# Design review: a minibinder against an archaeal DUF433 domain-containing protein

The covered surface of the target, an archaeal DUF433 domain-containing protein, was a mostly helical patch of leucine, isoleucine and alanine, bordered by charged side chains and a short loop. The 85-residue binder lay across it mainly through helix 3, with further contacts from a loop and helix 5.

Target sequence: MELIEMDPEVCGGKPILKGTRITVKLILEVLANGWTIEDIMEEYELTREQIIHAIKYAESILEKVRAVKL

Starting binder sequence: MKERVEKLIDLALDSDEAEEFFEKMNEAISLLENSKEERYKRLFENMSLYSVGIYVLLEETGDFKGLVKPNAEVVRRKFKKIANQ

Predicted starting complex, target first:
């Protein structure tokens, strides 16, 4: 159920895909570099659901920040 | 549909301004939103995720051109390949 975790002992507590060392930020960065979702699934052995959830997590955090600044 | 979406992809990736980039990307994504064709469903998903990724990274870095321009041709090629499946 929980797909994102923040464990202070893993990647400095950065948001990661649960059970991996793959950060949400890494997913964003490879997308920006032109990787398709299929490329990411194959390279990191992730499911489509994991990748989409990481991106939606990043979007939801950003929307919360924008709401506070209004 | 394909020609219009590909033109919007070109306009977005060739843009020098983030506002125009997102305007063109969002317009293309909107055209694809309800398609029943698998290639367009894949394109919708990939373009949406790419756009969100750029948006989040832009808020972090403030450097639109540094995020988009170095890989624009790779991205253009990937999206157009999906559109032609």
């Amino acid at each position: 159920m929980e797909l994102i975790e923040m464990d202070p002992e893993v990647c400095g507590g950065k948001p990661i895909l649960k059970g991996t060392r793959i950060t949400v930020k890494l997913i964003l960065e490879v997308l920006a570099n032109g990787w398709t979702i299929e490329d990411i699934m194959e390279e990191y052995e992730l499911t489509r659901e994991q990748i989409i959830h990481a991106i939606k997590y990043a979007e939801s955090i950003l929307e919360k920040v924008r709401a506070v600044k209004l | 549909m394909k020609e219009r979406v590909e033109k919007l992809i070109d306009l977005a990736l060739d843009s020098d301004e983030a506002e125009e980039f997102f305007e063109k990307m969002n317009e293309a994504i909107s055209l694809l939103e309800n398609s029943k064709e698998e290639r367009y469903k894949r394109l919708f998903e990939n373009m949406s995720l790419y756009s969100v990724g750029i948006y989040v990274l832009l808020e972090e870095t403030g450097d639109f051109k540094g995020l988009v321009k170095p890989n624009a041709e790779v991205v253009r090629r990937k999206f157009k390949k999906i559109a032609n499946q």

All structures and binding outcomes here were computed, and none came from an assay. Each variant was made from, and compared with, the best design at that point, called the reference.

## Helix 3 and the hydrophobic patch

Tyr55Arg replaced a binder tyrosine that rested against target Leu62 and hydrogen-bonded to target Arg66. Predicted binding went up against the reference, and the edit was carried forward. The arginine kept the Leu62 contact but lost the hydrogen bond, so the contacts did not explain the gain.

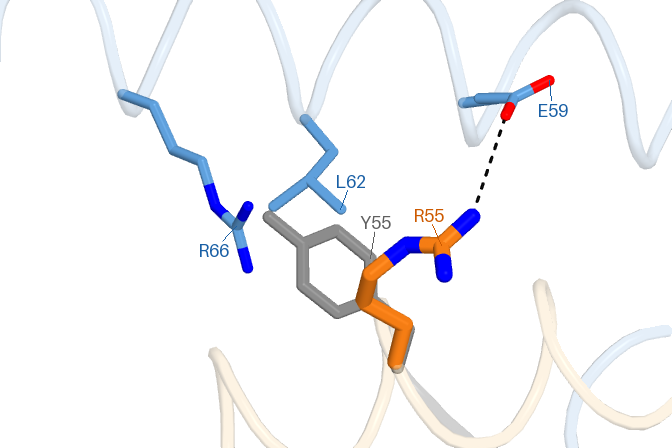
Tyr55Arg beside target Glu59, Leu62 and Arg66, with the old side chain in gray, the new one in orange and target residues in blue. Throughout, dashed lines are the polar contacts of just the one model drawn; some don't hold up in repeat predictions, and the text doesn't count them.

Leu57Val shortened a helix 3 side chain that lay against target Leu28 and Glu29. In modelled binding, this variant was impaired. Valine reached only Glu29, and binder Val56 lost target Ala58. New contacts, from binder Leu49 to target Ile52 and from binder Lys78 to the backbone of target Gly34, apparently could not offset the lost hydrophobic packing.

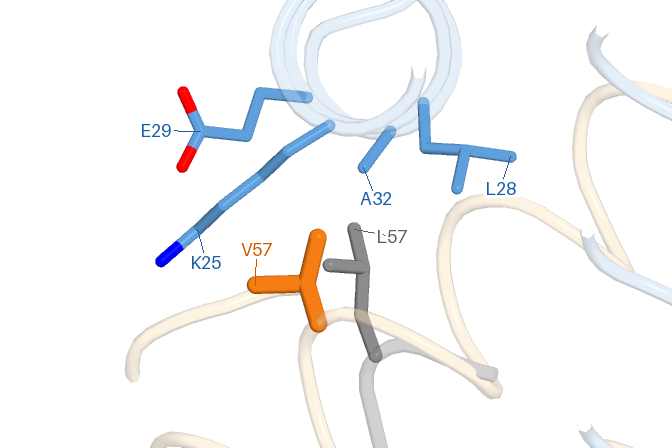
Leu57Val with target Lys25, Leu28, Glu29 and Ala32.

Leu57His exchanged the same leucine, next to target Leu28 and Glu29, for a polar ring. The substitution sharply reduced predicted affinity. The binder could not be placed reliably on the target, leaving no contacts to interpret, although a rigid ring plausibly fitted this aliphatic site poorly.

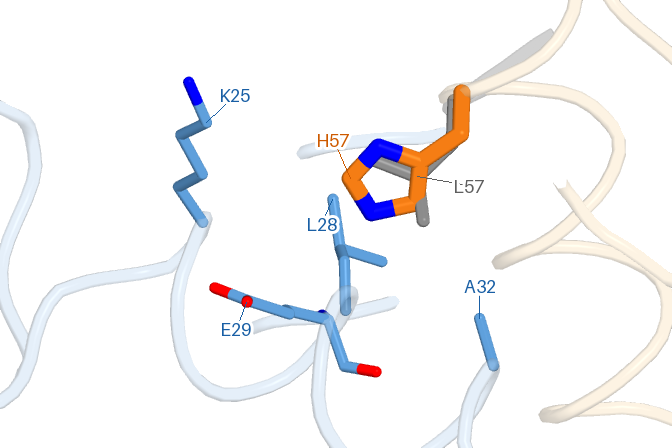
Leu57His with target Lys25, Leu28, Glu29 and Ala32.

Tyr50Ile put a branched aliphatic residue where a helix 3 tyrosine had covered target Ala32. Computed affinity worsened greatly. Again no dependable bound arrangement emerged. Because alanine is so small, covering it may have required the reach and broad face of the ring.

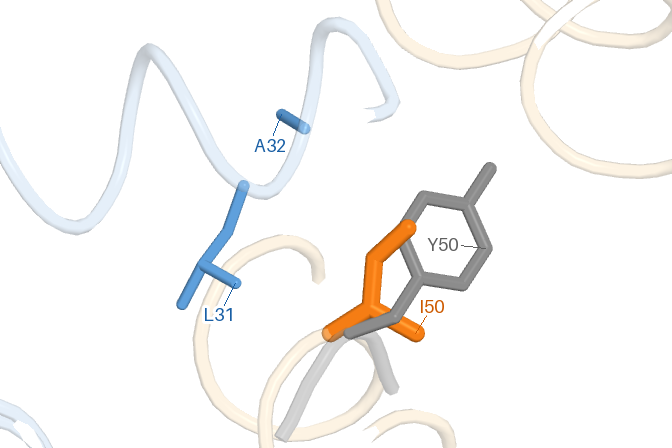
Tyr50Ile near target Leu31 and Ala32.

Val52Lys lengthened a helix 3 residue that touched target Ile55 and Glu59, and gave it a positive charge. Relative to the reference, it greatly strengthened the predicted association and was kept. Lysine preserved both contacts and formed a salt bridge with Glu59, probably succeeding because its hydrocarbon stem and charged tip each found a suitable partner. Elsewhere, binder Glu45, Asn46 and Leu49 gained contacts with target Arg48, Glu38 and Ile52, respectively, while binder Leu57 lost target Glu29.

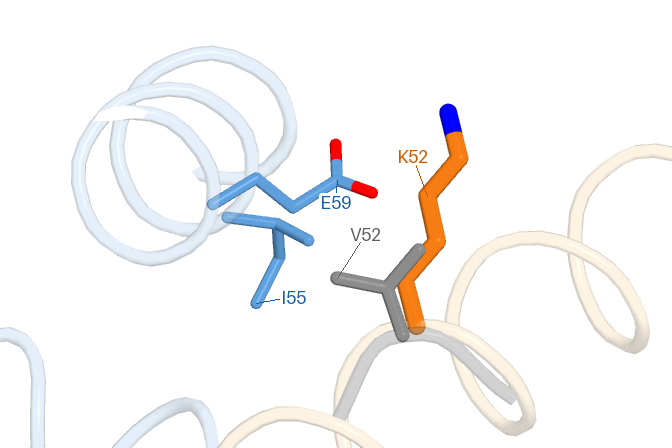
Val52Lys beside target Ile55 and Glu59.

## Around target Asn33 and the adjoining loop

Val74Ile slightly enlarged a residue on binder helix 5 that only grazed target Asn33 and Gly34. In the predictions it looked like a wash, and the reference stayed. Isoleucine remained just as peripheral, so the extra carbon seemingly found nothing to bury.

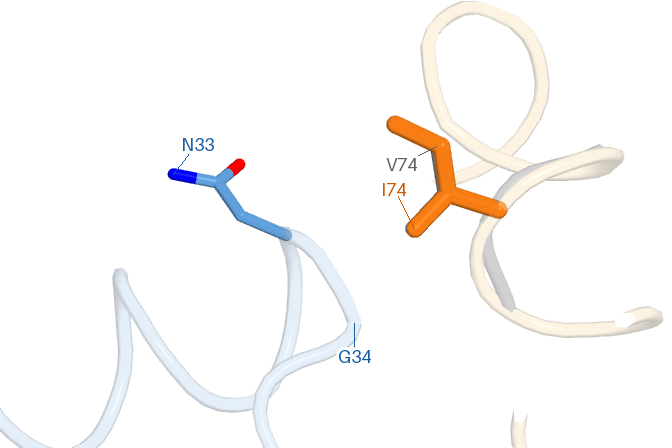
Val74Ile near target Asn33 and Gly34.

Asn71Gly removed a binder loop side chain that leaned on target Asn33 and hydrogen-bonded to it. Predicted binding fell far below that of the reference. Glycine merely brushed target Ala32, Asn33 and Gly34. Among other shifts, binder Val74 settled against Gly34, and binder Leu49 lost target Leu31. The missing hydrogen bond and a more flexible loop were both plausible causes.

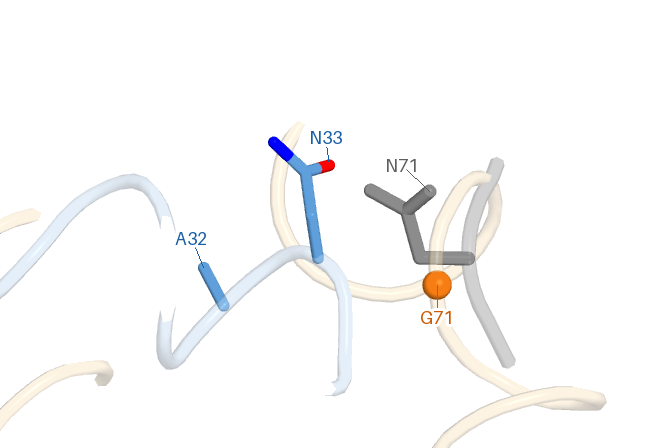
Asn71Gly beside target Ala32 and Asn33.

Leu67Glu introduced a charge on binder helix 4, where the leucine had made only glancing contact with target Ala32. The variant's computed binding was impaired. Glutamate was equally marginal to the interface, though binder Lys78 lost its packing against target Thr36. Direct contacts explained little, and the charge may instead have disturbed the binder's own packing.

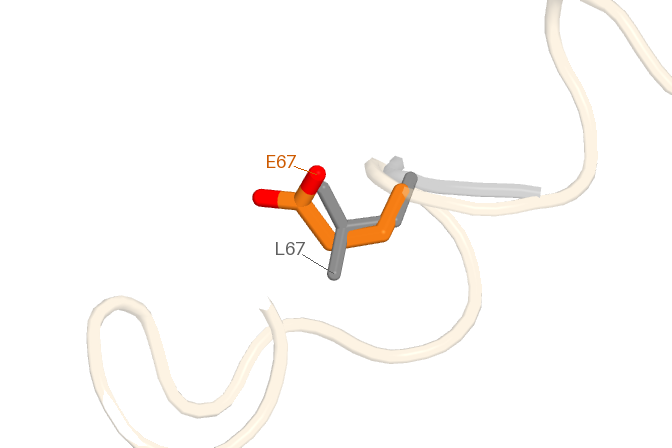
Leu67Glu, with no target residue close enough to be drawn.

Lys78Gly removed a helix 5 side chain that lay along target Thr36 and formed a salt bridge with target Asp39. This substitution greatly reduced expected affinity. Glycine held no lasting contact with the target, and binder Leu49 lost target Leu31, although binder Asn46 and Val74 gained some packing. Losing the charge pair probably mattered, as might glycine's tendency to destabilize a helix.

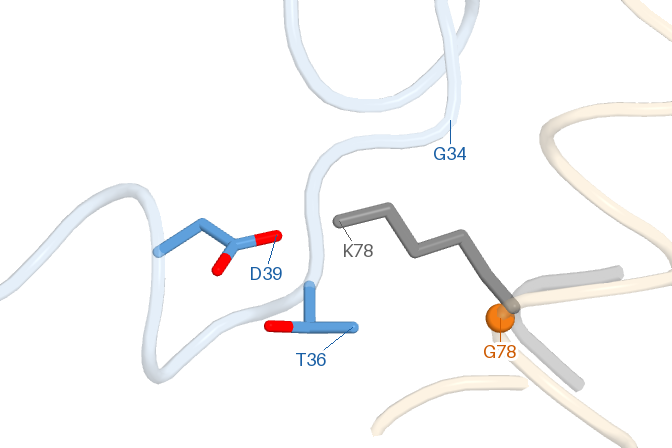
Lys78Gly with target Gly34, Thr36 and Asp39.

## The middle of helix 3

Gly53Ala added a methyl group where the binder had scarcely reached target Leu28. Predicted affinity improved, and this variant became the reference. Alanine nestled against target Leu28 and Leu31, while packing was lost between binder Leu49 and target Ile52 and between binder Lys78 and target Thr36. The methyl likely filled a small hydrophobic gap and may also have steadied the helix.

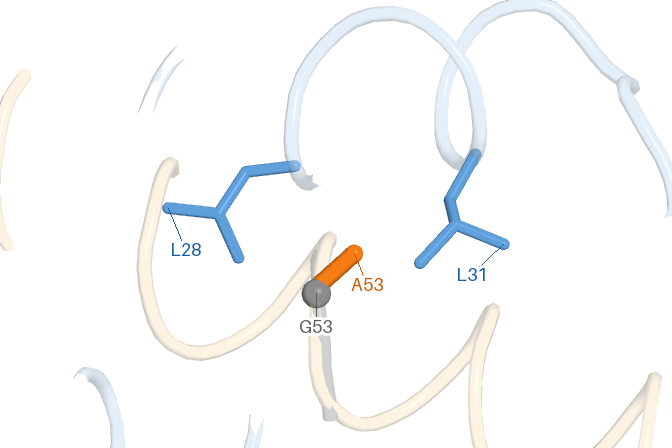
Gly53Ala beside target Leu28 and Leu31.

Arg55Glu reversed the charge of a binder residue that, in this reference, sat near the likewise positive target Arg66. The edit did not appreciably alter the modelled association and was not adopted. Glutamate formed a salt bridge with Arg66 and touched target Leu62, but these attractive contacts brought no clear benefit. Since opposite charges fared alike, charge was probably not decisive here, perhaps because water screened it.

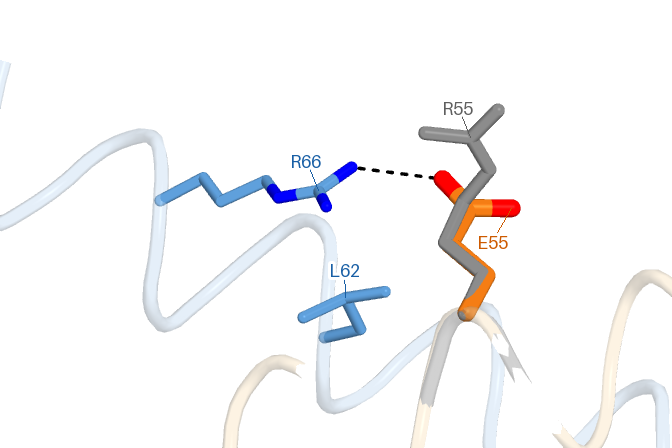
Arg55Glu beside target Leu62 and Arg66.

Leu49Glu placed a carboxylate where the binder's leucine had sat among target Leu31, Ile37 and Ile55. For predicted binding, it looked like a step backward. Glutamate retained only Ile37, although binder Asn46 gained packing with that residue and binder Lys78 regained target Thr36. The likely costs were reduced hydrophobic contact and a charge placed among nonpolar side chains.

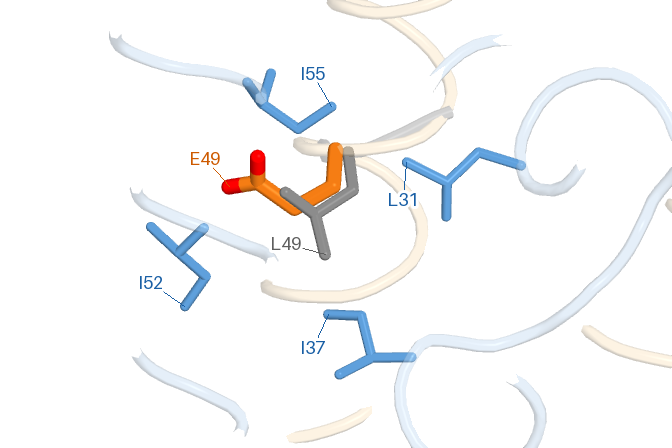
Leu49Glu with target Leu31, Ile37, Ile52 and Ile55.

## Helix 4 and the outer contacts of helix 3

Leu67Met offered a nonpolar replacement for the helix 4 leucine at the fringe of target Ala32. Computed binding was flat against the reference, which was retained. Methionine made no persistent target contact. Its tolerance, where glutamate had done worse, suggested that nonpolar character mattered more here than touching the target.

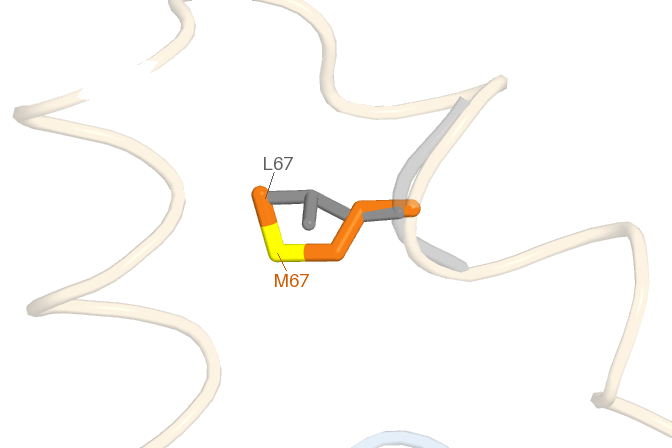
Leu67Met, with no target residue near enough to be shown.

Leu57Met put an unbranched chain in place of the binder leucine, which by then rested on target Lys25 and Leu28. In predicted binding the variant was essentially unchanged, and leucine stayed. Methionine traded Lys25 for target Glu29 but held on to Leu28, apparently the more important partner.

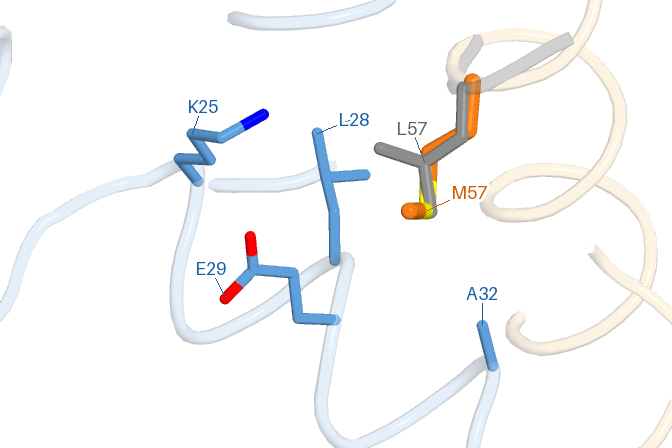
Leu57Met with target Lys25, Leu28, Glu29 and Ala32.

Leu57Tyr brought a large aromatic ring to the same position against target Lys25 and Leu28. The substitution severely reduced modelled affinity. Tyrosine touched only target Glu29, losing Leu28 as valine had. Together, the variants at this position implied a need for a flexible nonpolar chain long enough to reach Leu28.

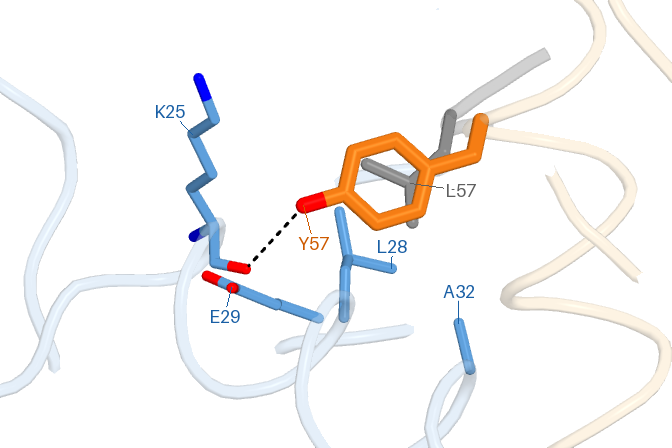
Leu57Tyr with target Lys25, Leu28, Glu29 and Ala32.

Arg42Lys shortened a basic helix 3 residue that packed against target Glu38 and formed a salt bridge with it. Predicted affinity was maintained, and the edit was not carried forward. Lysine kept the packing without the salt bridge, suggesting that this particular bridge contributed little.

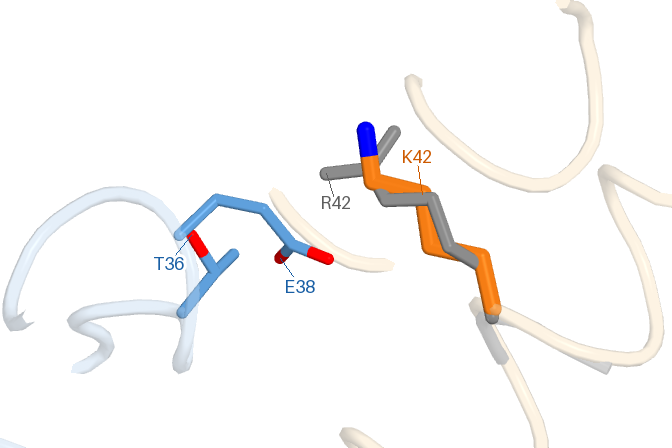
Arg42Lys near target Thr36 and Glu38.

## The interface as a whole

The best design was Val52Lys+Gly53Ala+Tyr55Arg. It was predicted to bind far better than the starting binder, and its interface was modelled with confidence.

Final binder sequence: MKERVEKLIDLALDSDEAEEFFEKMNEAISLLENSKEERYKRLFENMSLYSKAIRVLLEETGDFKGLVKPNAEVVRRKFKKIANQ

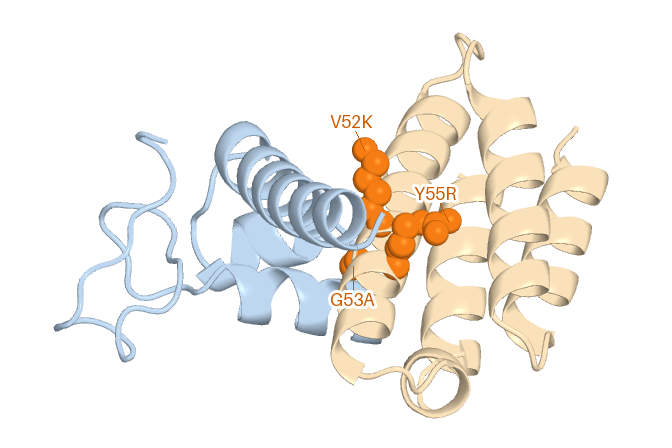
The whole final complex, with the target in pale blue, the binder in pale orange and the side chains that differ from the start as orange spheres.

The predictions favored a closely fitted nonpolar face on binder helix 3: Leu49 against target Leu31, Ile37 and Ile55, Tyr50 over target Ala32, alanine at 53 against target Leu28 and Leu31, and leucine or methionine at 57 to reach Leu28. Around that face, they favored binder Lys52 spanning target Ile55 and Glu59, binder Asn71 hydrogen-bonded to target Asn33, and binder Lys78 paired with target Asp39.

The predictions left more freedom at other binder positions, accepting arginine or glutamate at 55, arginine or lysine at 42, leucine or methionine at 67, and valine or isoleucine at 74. They argued against valine or a ring at 57, isoleucine at 50, glutamate at 49 or 67, and glycine at 53, 71 or 78.